A nanobody against an S26 peptidase domain

A tryptophan stands at the start of the target's first strand, its broad indole ring at one end of a site made mostly of strands, where hydrophobic side chains mix with basic ones. The target is a peptidase S26 domain-containing protein from Alphaproteobacteria, and the binder is a nanobody. None of these binders has been made or assayed; structures and binding effects alike are predictions.

Target: MAWKVFRISGSSMYPTVNDGDFILAKNYKTTPTQGSVAVIQHPSLGVLIKRITSTSKPQTFVTRGDNNISLDSSTVGLVSDKEIKYQAIWRLSPQGISKLQIC

Starting nanobody: QVQLVESGGGLVQAGDSLTLSCAASGRISSDYLLGWFRQHPGKEREFVASIFVADGATYYADSVKGRFTISRDDVKNMVYLQMNSLKPEDTAVYYCAALQVEHIGKIEGSSDYWGQGTQVTVSS

The two are predicted to dock like this:
Amino acid sequence: MAWKVFRISGSSMYPTVNDGDFILAKNYKTTPTQGSVAVIQHPSLGVLIKRITSTSKPQTFVTRGDNNISLDSSTVGLVSDKEIKYQAIWRLSPQGISKLQIC
Amino acid sequence: QVQLVESGGGLVQAGDSLTLSCAASGRISSDYLLGWFRQHPGKEREFVASIFVADGATYYADSVKGRFTISRDDVKNMVYLQMNSLKPEDTAVYYCAALQVEHIGKIEGSSDYWGQGTQVTVSS
């Protein structure tokens, strides 16, 4: 089980994480957890960070940013558990370290 | 390829101080977060402290803030954890880690390196 570190850019997850923060993430044990903050590997857009919500279809999730003011939200696409790689666990910021909440 | 070796663990009394050392062999570039994690008996490994190589910024878990200090000697390729005012709840295996930072919006590979761990036991 490996830990991964990601540097945050942009505001899609504000105020949960801010531009310039680090997150520490690790693989989901089995199925991605409903309401968790996920690191998603997109084949053309690269690494994304989004909150995930389960659907009625197994292994299929809706993604969203936590920012209530979404500047470029077209359709929030469905993702599968194949694209959802890591759960973001810890936020490292100038204010300190906090555990990311499951909502 | 990086290898990390921890030293300095042991058995101490509550209130004592210890310094953990981590010797790195190999090149540590500026895009690494260096740090310490710990694992309590029967628990998952948890974050303790880190330092970002590029700018020297430090980060501490709330449970250790004010008592532990992370530092780095890049000439000797060493990372240190100064642990003061130790408490029985600090008893754990401490792991040194070097985690390569990836960036949101990019397609990157990353490497992570871990030591074998050093036991710290704090008796009351």
């Amino acid at each position: 089980m490996a830990w991964k570190v990601f540097r945050i850019s942009g505001s899609s997850m504000y105020p949960t994480v801010n531009d310039g923060d680090f997150i520490l993430a690790k693989n989901y044990k089995t199925t991605p957890t409903q309401g968790s903050v996920a690191v998603i590997q997109h084949p053309s857009l690269g690494v994304l960070i989004k909150r995930i919500t389960s659907t009625s279809k197994p292994q299929t999730f809706v993604t969203r940013g936590d920012n209530n003011i979404s500047l470029d939200s077209s359709t929030v696409g469905l993702v599968s558990d194949k694209e959802i790689k890591y759960q973001a666990i810890w936020r490292l910021s100038p204010q300190g370290i906090s555990k990311l909440q499951i909502c | 390829q990086v290898q990390l070796v921890e030293s300095g663990g042991g058995l101490v009394q509550a209130g004592d101080s210890l310094t953990l050392s981590c010797a790195a062999s190999g090149r540590i570039s500026s895009d690494y977060l260096l740090g310490w994690f710990r694992q309590h008996p029967g628990k998952e490994r948890e974050f303790v402290a880190s330092i970002f190589v590029a700018d020297g910024a430090t980060y501490y878990a709330d449970s250790v803030k004010g008592r532990f200090t992370i530092s780095r000697d890049d000439v000797k390729n060493m990372v240190y954890l100064q642990m003061n005012s130790l408490k029985p709840e600090d008893t754990a295996v401490y792991y040194c880690a070097a985690l390569q930072v990836e960036h949101i919006g990019k397609i990157e590979g990353s490497s992570d390196y871990w030591g074998q761990g050093t036991q710290v036991t704090v008796s009351s």

Numbering runs sequentially along each chain, without an antibody scheme. Mutations are always in the binder, and each mutant is compared with the parent, the best design so far.

K106R changes a CDR3 lysine whose backbone hydrogen-bonds to that of the target's Val47. The mutant is predicted to bind far worse. Arg106 only grazes Val47 and loses the bond. The charge is unchanged, so the bulkier guanidinium group may be disturbing how the loop lies.

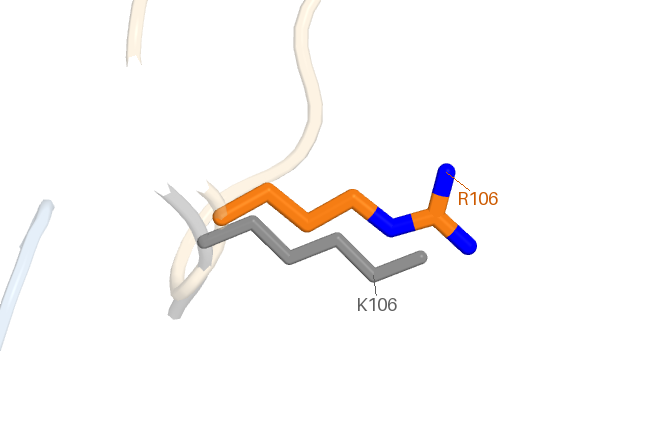
K106R, with no target residue near enough to draw; close-ups show old side chains in gray, new ones in orange and target residues in blue. Only one of the repeated predictions is pictured each time, with dashes for its possible hydrogen bonds; only those that persist from model to model count as bonds in the text.

D31N and Q100E come together. In CDR1, Asp31 has no steady target contact, while Gln100 in CDR3 just brushes the target's Val5. The pair ranks better and becomes the parent. Neither position gains a contact, though the binder's Ile107 now packs on the target's Gln41, and its Asp112 loses a salt bridge to the target's Lys4. The contacts do not explain the gain, and neither mutation can be credited alone.

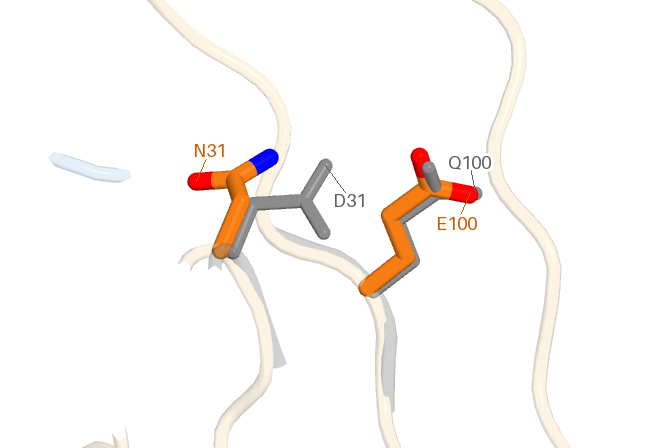
Q100E and D31N, with no target residue near enough to draw.

G105R and D112N both lie in CDR3, where Gly105 forms a backbone hydrogen bond with the target's Val47 and Asp112 lightly touches target residues Met1 to Lys4. Together they are predicted to weaken binding. Arg105 keeps the bond and Asn112 bonds to the target's Trp3 backbone, but binder residues 102 to 104 lose contacts with the target's Arg7 and Ile8. The loop seems to shift, and either mutation could be responsible.

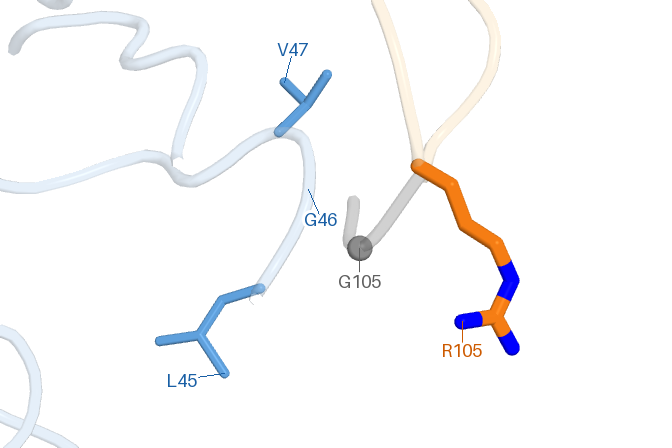
G105R beside the target's Leu45, Gly46 and Val47.

I104W enlarges a CDR3 side chain that packs on the target's Ile8 and Ile49. It ranks about the same, so the parent stays. Trp104 also reaches the target's Phe6, Arg7 and Val47 and bonds to the Arg7 backbone, but the binder's Leu33 leaves the target's Val5, and its Phe37 leaves Trp3. This hydrophobic patch apparently accepts a large ring, with gains and losses cancelling.

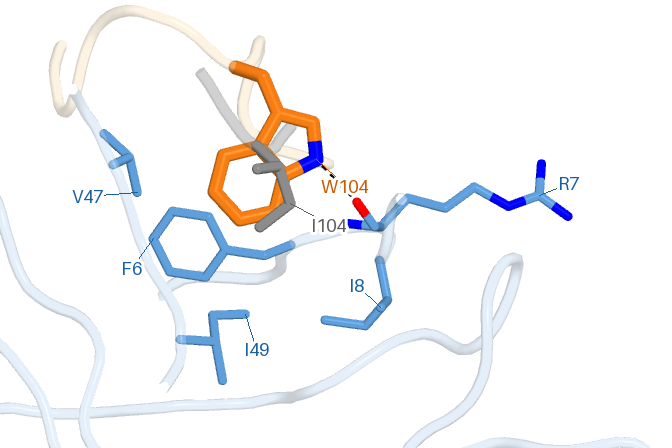
I104W among the target's Phe6, Arg7, Ile8, Val47 and Ile49, with the old binder laid onto the new pose.

L33Q is paired with I107L. Leu33 in CDR1 rests on the target's Val5, and Ile107 in CDR3 on its Gln41 and Gly46. The combination is expected to hurt. Gln33 still meets Val5, but Leu107 hardly touches its partners, and the binder's Lys106 loses its backbone bond to Val47. A polar amide against valine and a differently branched side chain at 107 are both plausible costs.

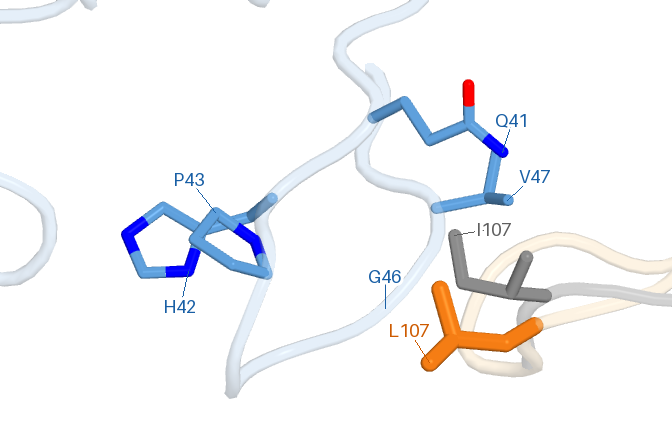
I107L near the target's Gln41, His42, Pro43, Gly46 and Val47.

S110K replaces a CDR3 serine that hydrogen-bonds to the target's Lys4. It is expected to reduce affinity sharply. The complex cannot be modelled with confidence, but the likely trouble is that a small hydrogen-bond acceptor has become a long, positive side chain facing another lysine.

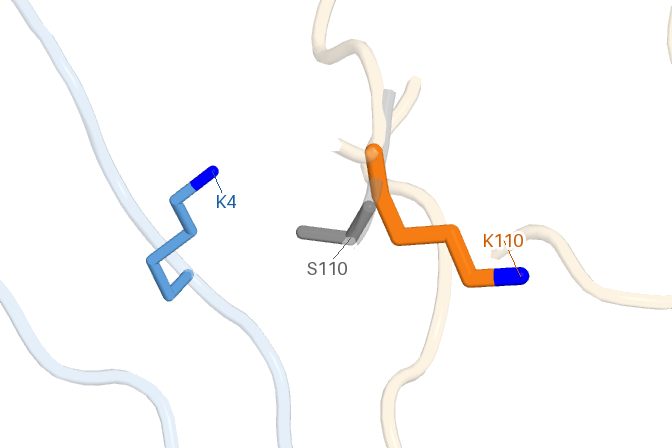
S110K beside the target's Lys4.

G105I puts a branched side chain on the glycine that bonds to the target's Val47 backbone. The mutant ranks far worse, and no reliable binding geometry emerges. Glycine takes little room and allows backbone angles that other residues resist; the loop may need either property.

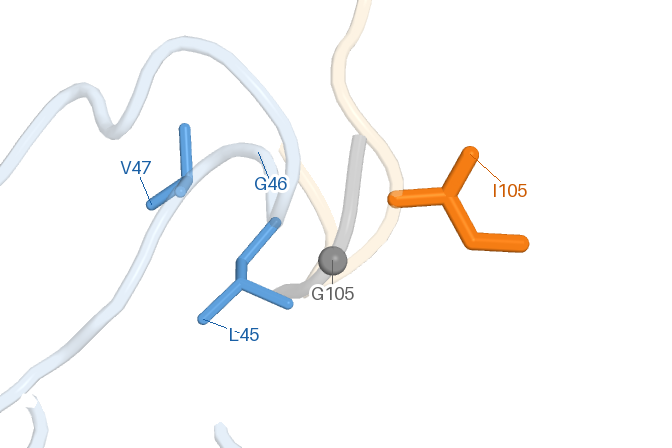
G105I laid onto the earlier design's pose, with the target's Leu45, Gly46 and Val47.

L99S and I104F alter CDR3 residues that pack on the target, Leu99 on Val5 and Ile104 on Ile8 and Ile49. The pair is predicted to bind much worse, leaving no trustworthy model of the interface. Since tryptophan is tolerated at 104, losing the hydrophobic leucine is a reasonable suspect, but neither mutation is isolated.

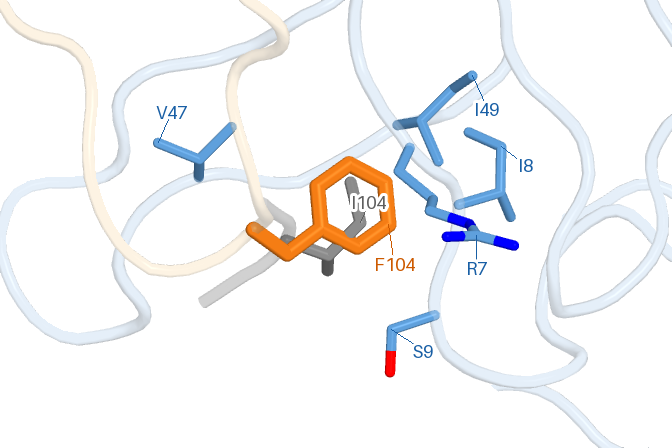
I104F with the target's Arg7, Ile8, Ser9, Val47 and Ile49.

D112F makes an aromatic residue of the aspartate that skims the target's N-terminus. This is predicted to weaken binding. Phe112 packs on the target's Trp3, but the binder's Phe37 loses that same tryptophan, and its Glu102 loses a backbone bond to the target's Arg7. The new ring seems to displace existing contacts.

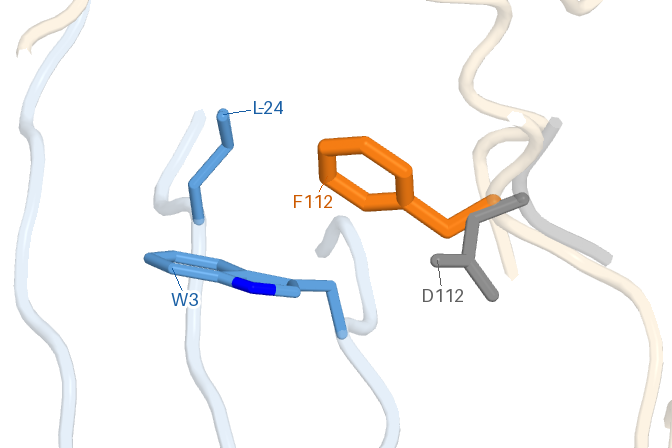
D112F with the target's Trp3 and Leu24, the old binder laid onto the new pose.

G105F places a ring on the glycine paired with the target's Val47. It ranks far worse. Phe105 makes only glancing contact, the backbone bonds from binder positions 105 and 106 to Val47 disappear, and the binder's Ile107 leaves the target's Gly46. The side chain probably pushes this stretch off the target.

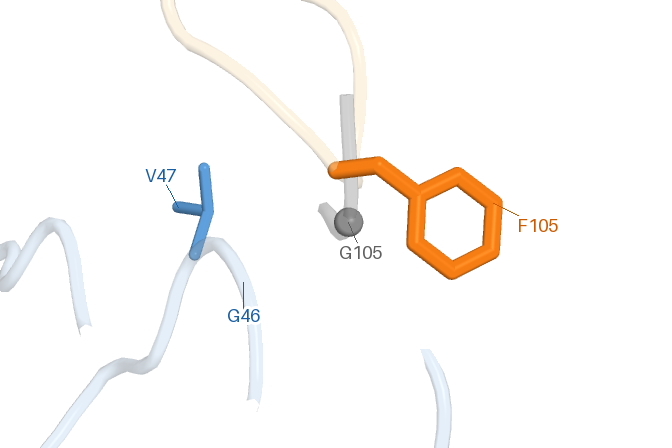
G105F by the target's Gly46 and Val47, the old binder laid onto the new pose.

E102V is combined with K106R. Glu102 in CDR3 makes backbone bonds to the target's Val5 and Arg7 and packs on its Phe6, while Lys106 bonds to its Val47. The mutant is predicted to bind worse. Val102 keeps the glutamate's contacts, as suits a pairing made through the main chain, whereas Arg106 again loses its bond. The earlier single mutant points to arginine as the likelier cause, although its parent was different.

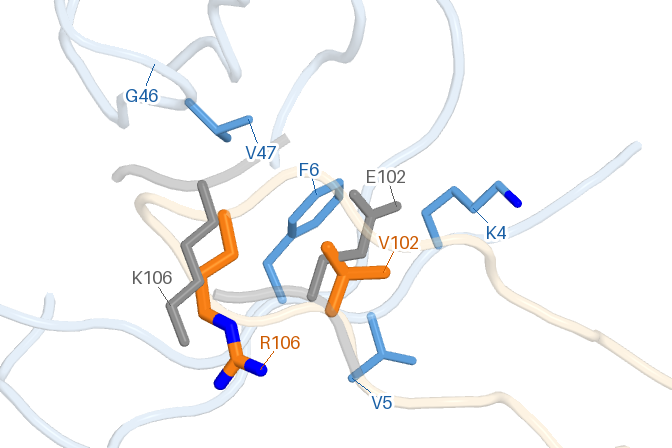
E102V and K106R with the target's Lys4, Val5, Phe6, Gly46 and Val47.

G105M gives the glycine opposite the target's Val47 a flexible, unbranched side chain. It is expected to hurt badly. The Met105 backbone bonds to the target's Gln41 instead, and binder residues 101 to 103 lose contacts with the target's Arg7. Side chains of very different shapes fare poorly here, suggesting that the loop relies on glycine itself.

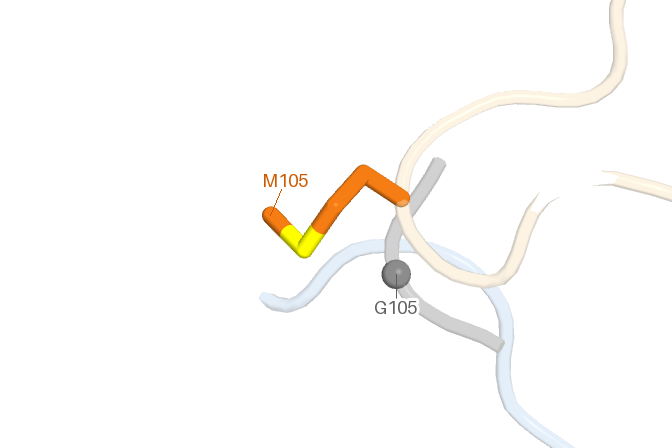
G105M, with the old binder laid onto the new pose and no target residue near enough to draw.

Y59L comes with S110T. Tyr59 in CDR2 packs on the target's Phe22, Leu92 and Ser93, and Ser110 bonds to its Lys4. The pair ranks worse. Thr110 preserves the hydrogen bond, while Leu59 keeps Leu92 and trades the other partners for the target's Gly96. Losing the broad aromatic ring may be the cost, though threonine's extra methyl cannot be ruled out.

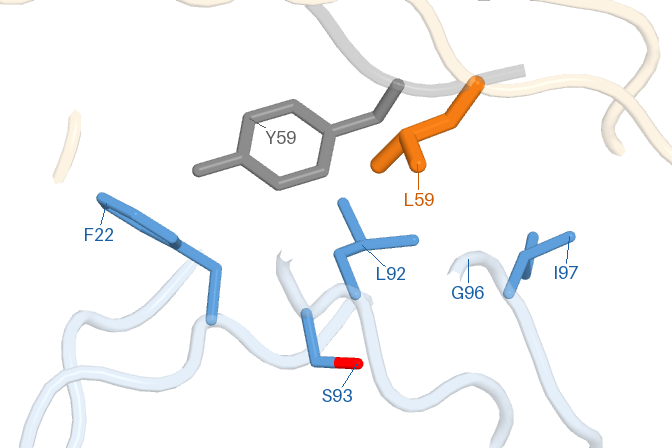
Y59L with the target's Phe22, Leu92, Ser93, Gly96 and Ile97.

F52V shrinks a CDR2 residue that packs on the target's Phe22. It is predicted to strengthen binding and joins D31N and Q100E in the parent. Val52 still touches Phe22. The binder's Tyr59 moves from the target's Phe22 and Ser93 toward Gly96, its Ile104 gains the target's Phe6, and its Glu44 packs on the target's Lys29. The smaller side chain may let the whole binder settle more comfortably.

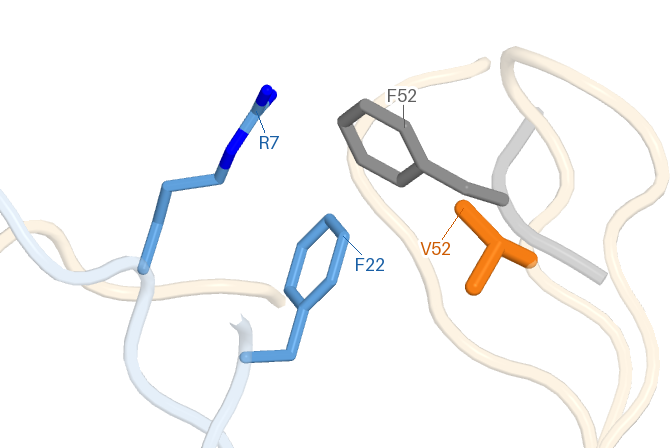
F52V with the target's Arg7 and Phe22.

I104L is made together with D112V. In this parent, Ile104 packs on the target's Phe6, Ile8, Val47, Leu48 and Ile49 and bonds to the Arg7 backbone, and Asp112 again forms a salt bridge with the target's Lys4. The mutant is expected to reduce affinity greatly, and its placement on the target is uncertain. Valine cannot make the salt bridge and leucine may fit the patch differently, but their effects cannot be separated.

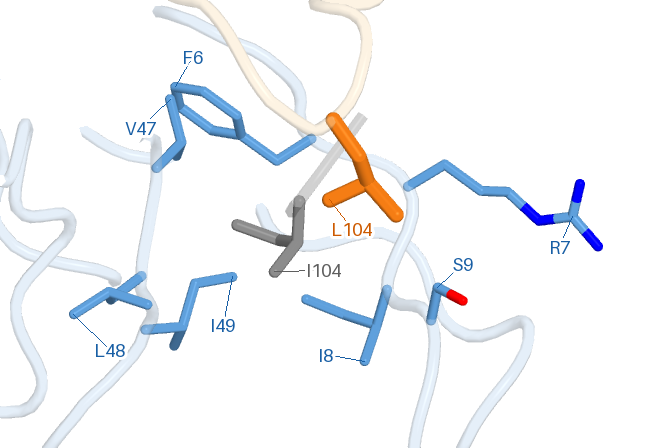
I104L with the target's Phe6, Arg7, Ile8, Ser9, Val47, Leu48 and Ile49.

D112E lengthens the acid paired with the target's Lys4. It is predicted to bind worse. Glu112 keeps the salt bridge, packs on the target's Ala2 and bonds to its Trp3 backbone, yet the binder's Leu99 loses Trp3 and its Tyr59 loses the target's Ile97. As with phenylalanine, a larger residue here seems to gain local contacts at the expense of others.

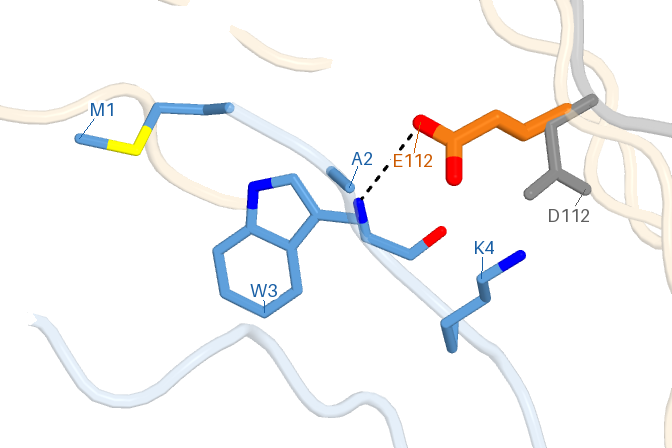
D112E with the target's Met1, Ala2, Trp3 and Lys4.

The best design overall carries D31N, F52V and Q100E. It ranks better than the start, and its interface is predicted with confidence.

Final nanobody: QVQLVESGGGLVQAGDSLTLSCAASGRISSNYLLGWFRQHPGKEREFVASIVVADGATYYADSVKGRFTISRDDVKNMVYLQMNSLKPEDTAVYYCAALEVEHIGKIEGSSDYWGQGTQVTVSS

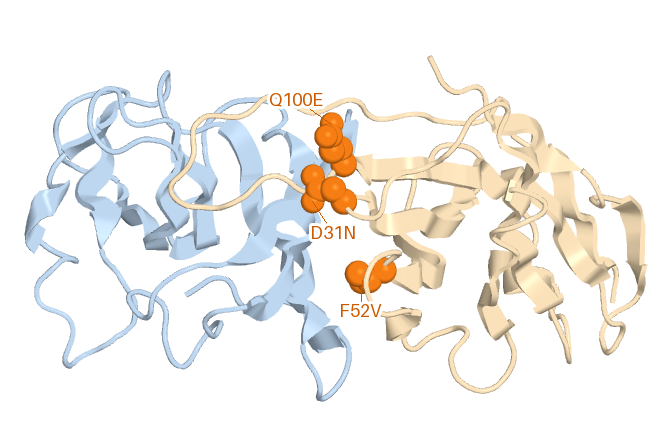
The final complex, with the target pale blue, the binder pale orange and side chains that differ from the start as orange spheres.

The predictions favor a CDR3 that pairs backbone to backbone with the target, through binder positions 102 and 104 to Val5 and Arg7, and through 105 to Val47. That stretch prefers glycine at 105, lysine over arginine at 106, and a hydrophobic residue at 104, where isoleucine and tryptophan rank alike. The target's Lys4 is best met by the binder's short Ser110 and Asp112.

Around this loop, the modelled binder covers the target's Trp3 and Val5 with Leu33, Phe37, Leu99 and Trp114, and its Leu24, Leu92 and Ile97 with Phe47 and Tyr59, while Glu44 pairs with the target's Lys26 and Lys29. Several of these positions are never varied, or only in pairs, so their needs are less certain. Against the target's Phe22, the predictions prefer a compact valine at binder position 52 to phenylalanine. They disfavor side chains at 105, lysine at 110 and extra bulk at 112, even when the substitution adds contacts of its own.